# Designing a minibinder for an NrdH-like glutaredoxin

The target is an NrdH-like glutaredoxin.

Target sequence: MPIVTVYTTQNCQQCRGTKRALDKAGAEYETIEADAKNAHDLADAIRSRADELGVPATMPYVTVYDIHNTLIADWFGFQPGKITDYALVRDEDAA

Starting binder: NNKKGVNMEGIIEEMVEVIREIRKKNPNLPPRALQFIFLMELRKMIAKGSPEEKKLYEEVAKISKGFEGFQKLLKEAKKLDAAQ

All the structures and binding effects described here come from computation, not from measurement.

1. The first variant is Q35I/I37N. In the starting binder, Q35 hydrogen-bonds to target Y65, and I37 rests against target D41 and L42. The variant is predicted to bind worse, so the starting design remains the incumbent, the best so far and the base for the next swaps. No reliable bound arrangement emerges. Removing a hydrogen bond and putting a polar amide beside a leucine could each be costly.

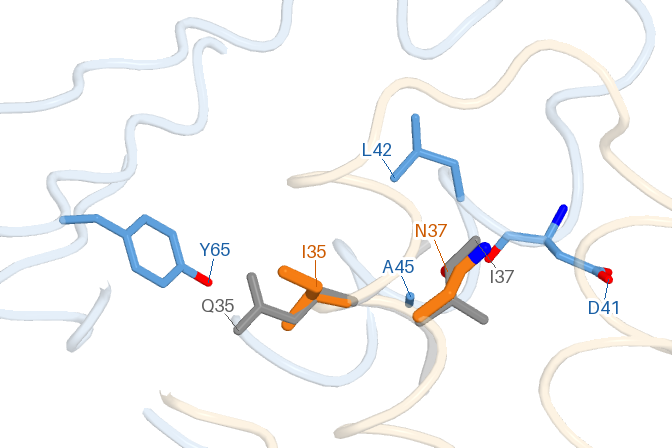
Binder swaps Q35I and I37N, with old side chains in gray, new ones in orange, and target D41, L42, A45 and Y65 in blue. These views use one predicted model apiece and draw its polar contacts as dashes; the text goes by what most predictions agree on, which may be fewer bonds.

2. Next comes N26L/A33M/R43D. Binder N26 hydrogen-bonds to target D41, A33 sits against target I32 and L42, and R43 forms a salt bridge with target E52. Predicted affinity decreases sharply, and the binder cannot be placed with confidence. An aspartate facing E52 would turn attraction into repulsion, though the lost amide at 26 and the added bulk at 33 are also suspects.

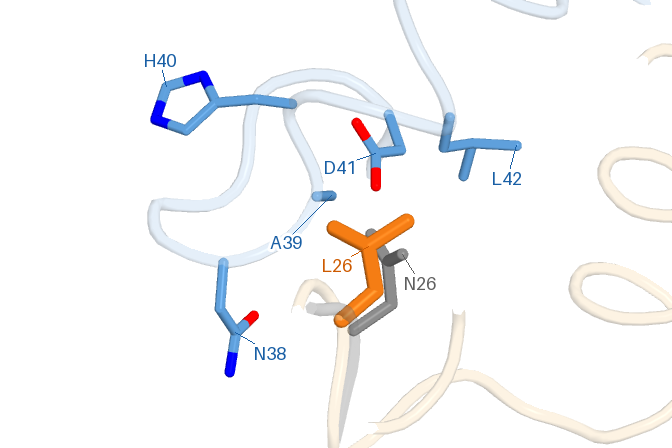
N26L beside target N38 through L42, with the variant laid onto the earlier design's pose.

3. N26D/F36Y/K65G changes the binder's loop asparagine along with two helix residues. F36 nestles among target L42, A45, I46, R49 and Y61, while K65 only grazes the target around N69. This variant is predicted to bind worse, and its position on the target is uncertain. A tyrosine hydroxyl may fit poorly in the largely nonpolar pocket, and D26 may be repelled by target D41.

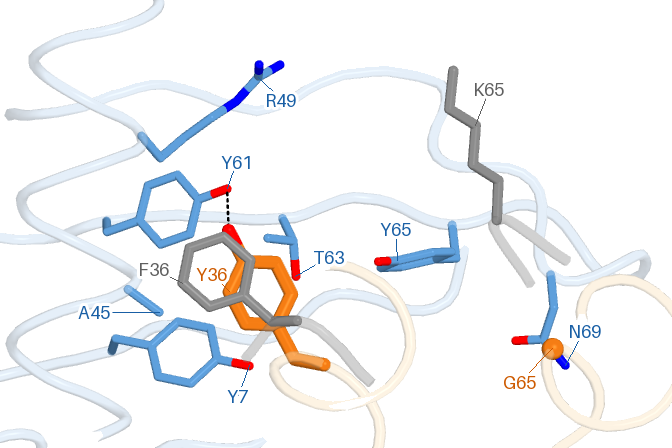
F36Y and K65G, with target residues including A45, R49, Y61 and N69.

4. R43K/F67S swaps the arginine paired with target E52 and a phenylalanine that lies against target N69, sharing a backbone hydrogen bond with it. Predicted affinity increases, making this the new incumbent. K43 keeps the salt bridge despite sitting near the positive target R49, S67 only brushes N69, and binder R32 loses touch with target I3. These contacts do not explain the gain.

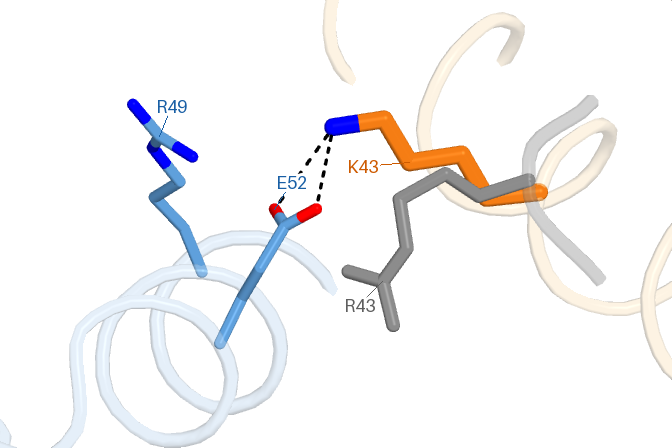
R43K alongside target R49 and E52.

5. In N26V/K65L, nonpolar residues replace the asparagine bonded to target D41 and a lysine that skims target N69. The pair is predicted to bind worse than the incumbent. V26 touches target N38 instead of D41, L65 stays peripheral, and binder L29 comes away from target L42. Valine's side chain cannot hydrogen-bond, so the loop has probably lost an anchor.

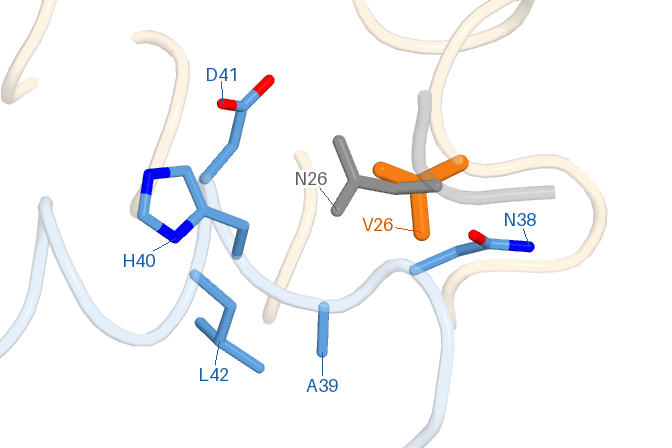
N26V next to the target stretch from N38 to L42.

6. I37V/E41K alters the binder's second helix, where I37 contacts target D41 and L42 and binder E41 has no steady partner. The result is predicted to bind better, and both swaps carry forward. V37 keeps the same neighbors, K41 forms a salt bridge with target D41, and binder N26 adds hydrogen bonds to the backbone of target H40 and D41. Charge complementarity is a likely contributor, and the smaller valine may also let the loop settle closer.

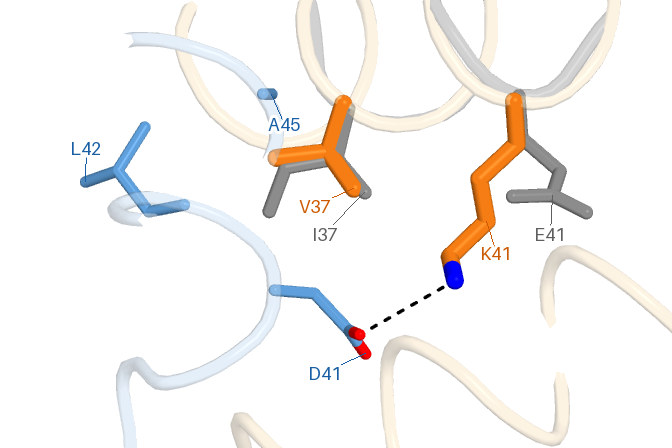
I37V and E41K with target D41, L42 and A45.

7. P27A/R32E replaces a proline in faint contact with target N38 and an arginine that lies along target Y65 and hydrogen-bonds to N69. Predicted affinity decreases. A27 gains a backbone hydrogen bond with N38, but E32 touches target I32 in place of the arginine's partners. Glutamate may lack the reach, and its charged side chain cannot donate a hydrogen bond as arginine does.

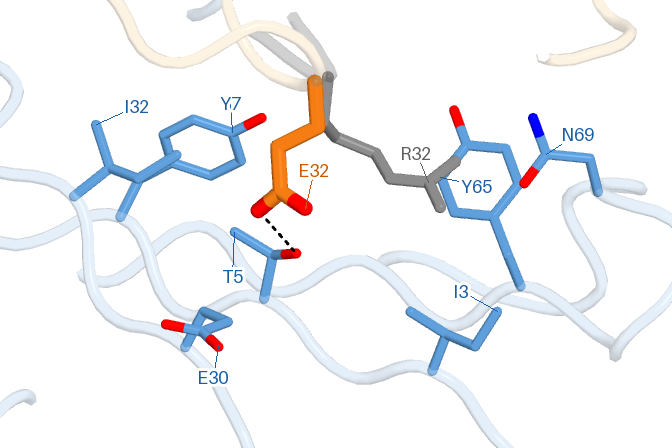
R32E amid target residues including E30, I32, Y65 and N69.

8. The swaps in K44R/S67L fall on a lysine that hydrogen-bonds to target S48 and a serine at the edge of target N69. Predicted binding is essentially unchanged, and the incumbent stays. R44 makes the same hydrogen bond, and L67 is as marginal as the serine. Either long, basic side chain seems able to serve S48.

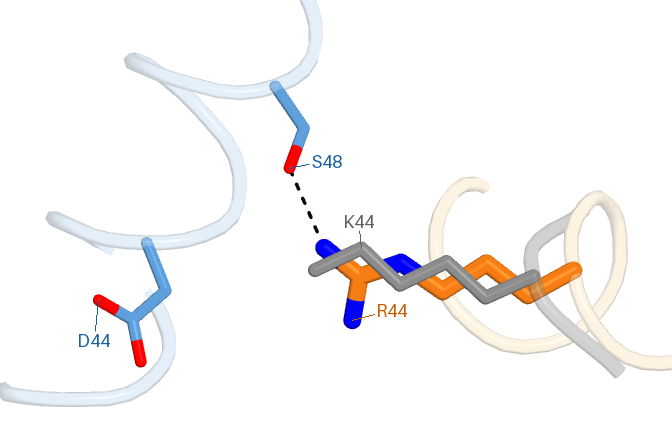
K44R near target D44 and S48.

9. With I22E/R32Y/K43E, the changes reach an isoleucine that grazes target D41, the arginine at target Y65 and N69, and the lysine paired with target E52. The variant is predicted to bind worse. Y32 hydrogen-bonds to target T5 and E30, and binder K25 gains a salt bridge with D41, but N26 trades its bonds to H40 and D41 for one to the backbone of target N38. E22 now sits near D41 and E43 near E52, so repulsion plausibly outweighs the additions.

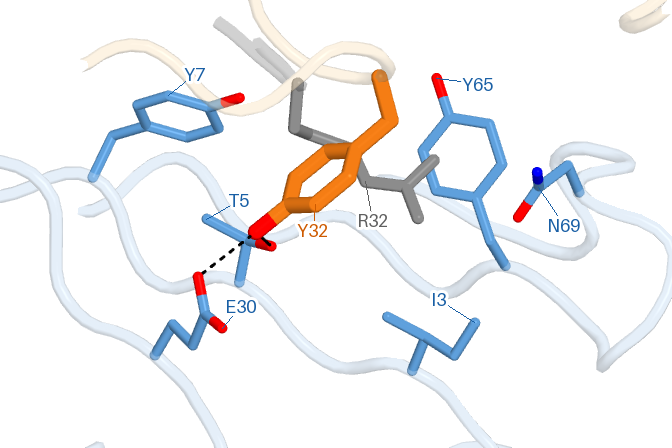
R32Y with target residues including T5, E30, Y65 and N69.

10. L29F/K44N enlarges the loop leucine that touches target L42 and shortens the side chain bonded to target S48. Here predicted affinity drops. F29 reaches target A39 as well as L42, but N44 hardly meets S48, binder N26 loses its bonds to the target backbone, and A33 parts from L42. The ring may be nudging the loop out of place, while asparagine seems too short for the lysine's job.

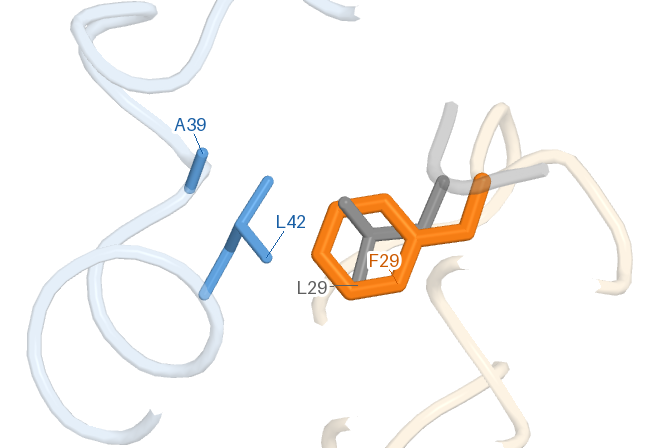
L29F beside target A39 and L42.

11. Three positions change in P27T/M40F/K43H. P27 skims target N38, M40 lies across target A45, S48 and R49, and K43 pairs with target E52. Binding is predicted to be worse. T27 remains marginal, F40 touches target D44 instead of R49, and H43 has no lasting contact. Histidine is short and mostly uncharged, so the missing salt bridge is a likely cost, and a rigid ring may follow the target helix less well than methionine.

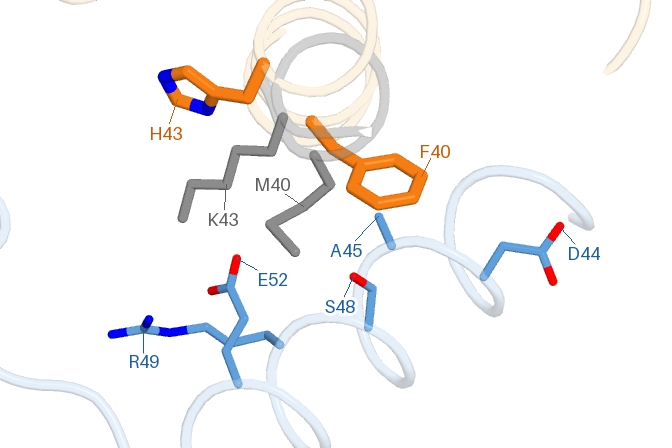
M40F and K43H along target D44, A45, S48, R49 and E52.

12. K4E/V37L combines a swap at a lysine with no steady target contact and one at the valine against target D41 and L42. Predicted affinity falls. E4 stays out of the interface and L37 keeps the valine's partners, but binder N26 loses its bonds to the target backbone and L29 leaves L42. Leucine's larger, differently branched side chain may crowd the neighboring loop.

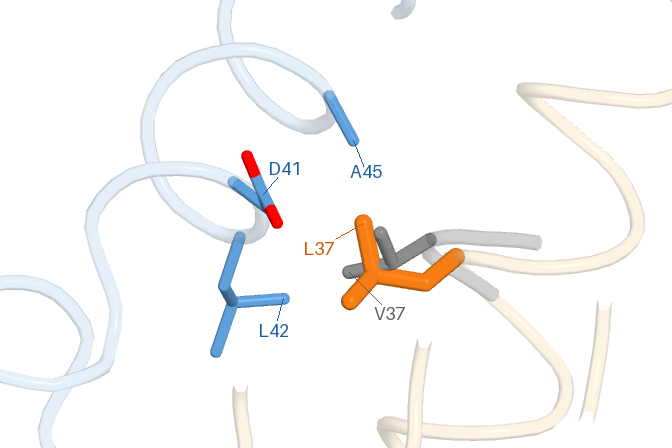
V37L with target D41, L42 and A45.

13. R32Y/F36A exchanges the arginine at target Y65 and N69 and the phenylalanine in the pocket around target L42, I46 and Y61. This variant is predicted to bind far worse, with no dependable bound structure. Alanine would leave the pocket largely empty, which is the likeliest cause, although R32Y may share the blame.

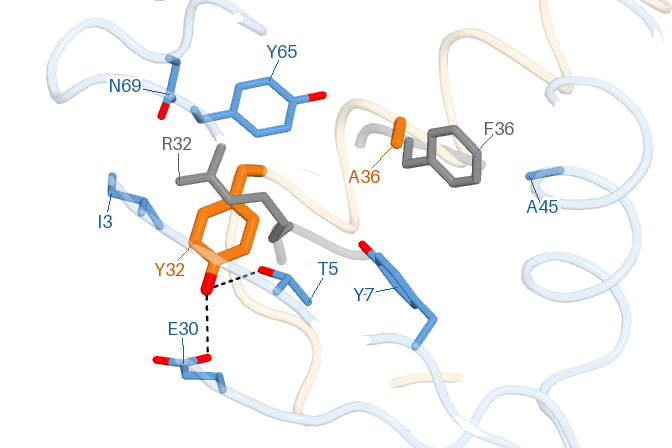
R32Y and F36A, with target residues including T5, A45, Y65 and N69.

14. In F38L/S67K, the old phenylalanine has no steady contact with the target, and the serine only brushes target N69. Predicted affinity increases, and the variant becomes the incumbent. K67 now rests against N69, while L38 remains outside the interface. Lysine's longer reach may help, as may a change in the binder's own packing at 38.

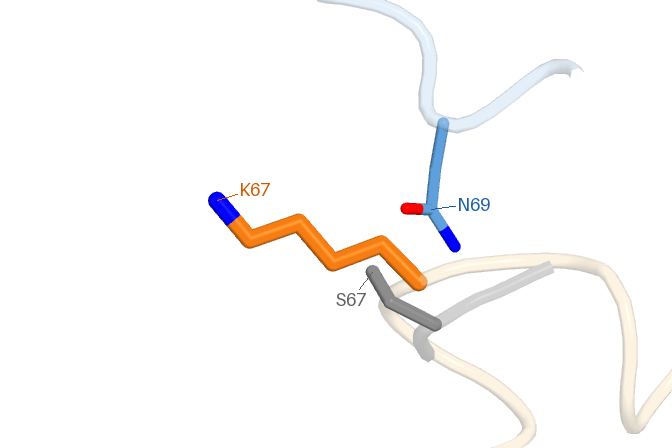
S67K next to target N69.

15. A33S/Q35E adds a hydroxyl to the alanine against target L42 and a charge to a glutamine that now only grazes target N69. The combination is predicted to bind worse. S33 hydrogen-bonds to target Y7 but leaves L42, E35 bonds to N69, and binder R32 regains contact with target I3. The new polar bonds may not repay the cost of shedding water and giving up a nonpolar contact.

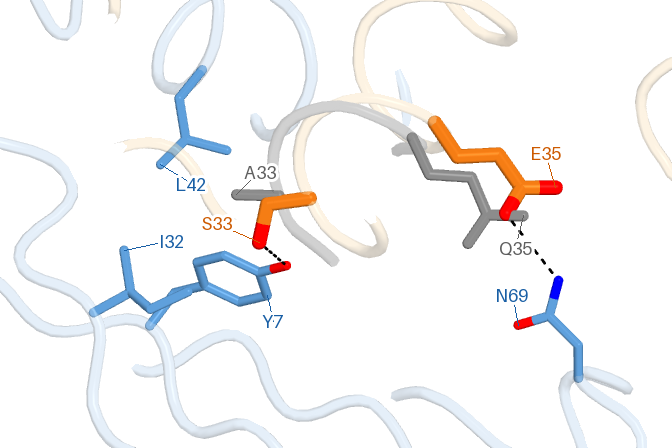
A33S and Q35E among target Y7, I32, L42 and N69.

16. R32Y/K41Y puts tyrosines in place of the arginine bonded to target N69 and the lysine paired with target D41. A large decrease in predicted affinity follows. Y32 lies against target I3, T5 and Y65 and bonds to T5, but Y41 finds no stable partner. Binder K25, L29 and V37 pick up contacts, while N26 loses bonds to target H40 and D41 and L29 leaves target L42. A weakened hold around D41 probably matters more than the added packing.

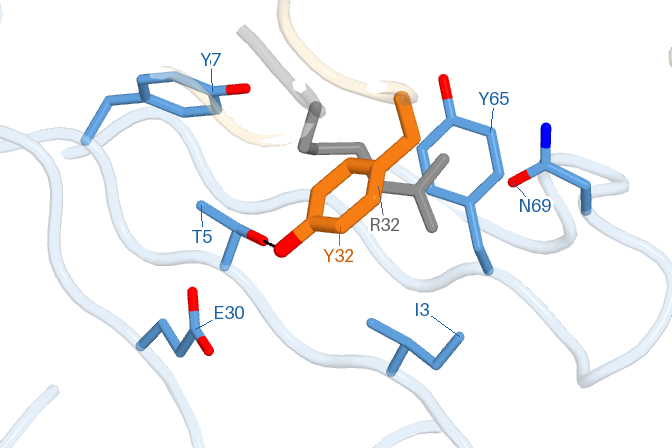
R32Y shown with target residues including I3, T5, Y65 and N69.

17. P30R/R32H changes the proline resting on target I32 and, again, the arginine at target Y65 and N69. The variant is predicted to bind much worse. R30 forms a salt bridge with target E30, but H32 touches only target I3, binder N26 loses its bond to target H40, and L29 slips off target L42. Proline may have been holding the loop in shape, and histidine appears too short to stand in for arginine.

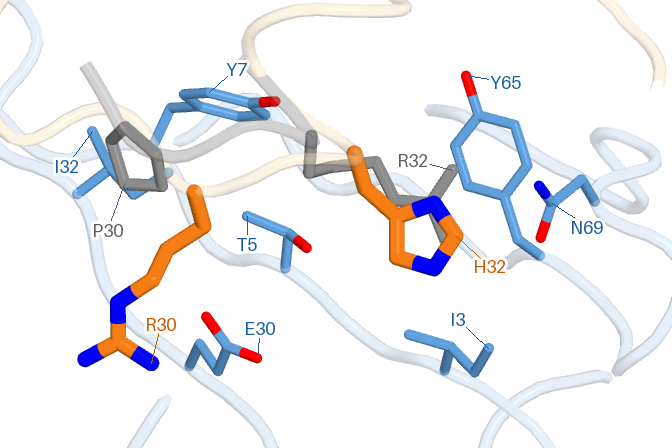
P30R and R32H, with target residues including I3, E30, I32 and Y65.

18. I11A/M15G/S64A trims two side chains in the binder's first helix and one in its third, none in steady contact with the target. This variant is predicted to bind better and takes over as incumbent. The new residues also stay clear of the target, but binder R32 gains contact with target T5 and K44 recovers a hydrogen bond to target S48 that had lapsed. A small shift of the helices could be responsible, though the contacts give no direct explanation.

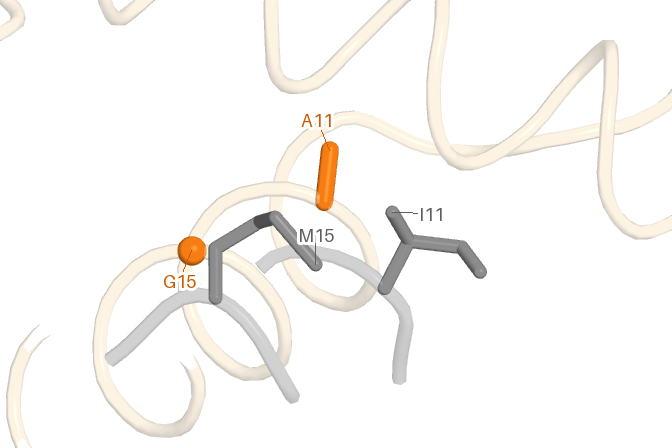
I11A and M15G, with the earlier binder laid onto the variant's pose and no target residue near enough to draw.

That last incumbent is the best design overall and is predicted to bind far better than the start. Relative to the starting binder, it carries I11A/M15G/I37V/F38L/E41K/R43K/S64A/F67K.

Final binder: NNKKGVNMEGAIEEGVEVIREIRKKNPNLPPRALQFVLLMKLKKMIAKGSPEEKKLYEEVAKIAKGKEGFQKLLKEAKKLDAAQ

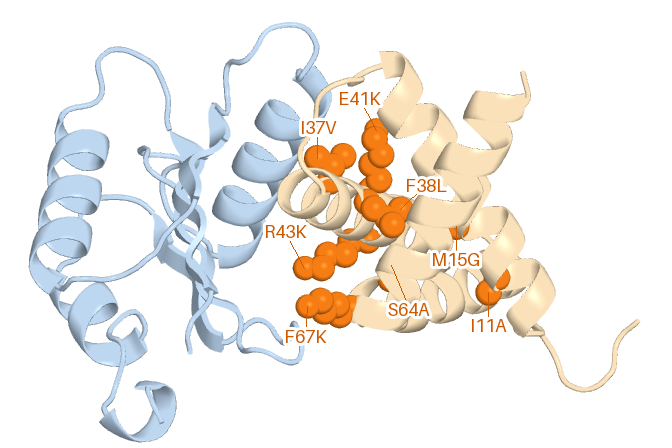
The whole final complex, with the target in pale blue, the binder in pale orange, and side chains that differ from the start as orange spheres.

So what does this target want from a binder? Every variant combines swaps, so the preferences of single positions are inferences. The predictions favor a nonpolar center on the binder's second helix: phenylalanine at 36 in the pocket formed by target L42, A45, I46, R49 and Y61, compact alanine and valine at 33 and 37 against target L42, and flexible methionine at 40 along the target helix. In the preceding loop, they favor asparagine at 26 to hydrogen-bond with target H40 and D41, leucine at 29 against target L42, and proline at 30 on target I32.

Around that center, the predictions favor long, positively charged side chains. Binder K41 and K43 pair with target D41 and E52, R32 spans target Y65 and N69, lysine or arginine at 44 reaches target S48, and K67 rests on target N69. Swaps outside the interface are worth exploring too, since one such set raises predicted affinity.

The changes to avoid, by the same predictions, are acids facing target D41 or E52, polar residues in the nonpolar center, extra bulk at binder positions 29 and 37, and replacements for binder N26, R32 or F36. Several variants gain a hydrogen bond or salt bridge and still lose predicted affinity, so a new contact is best weighed against the ones it displaces.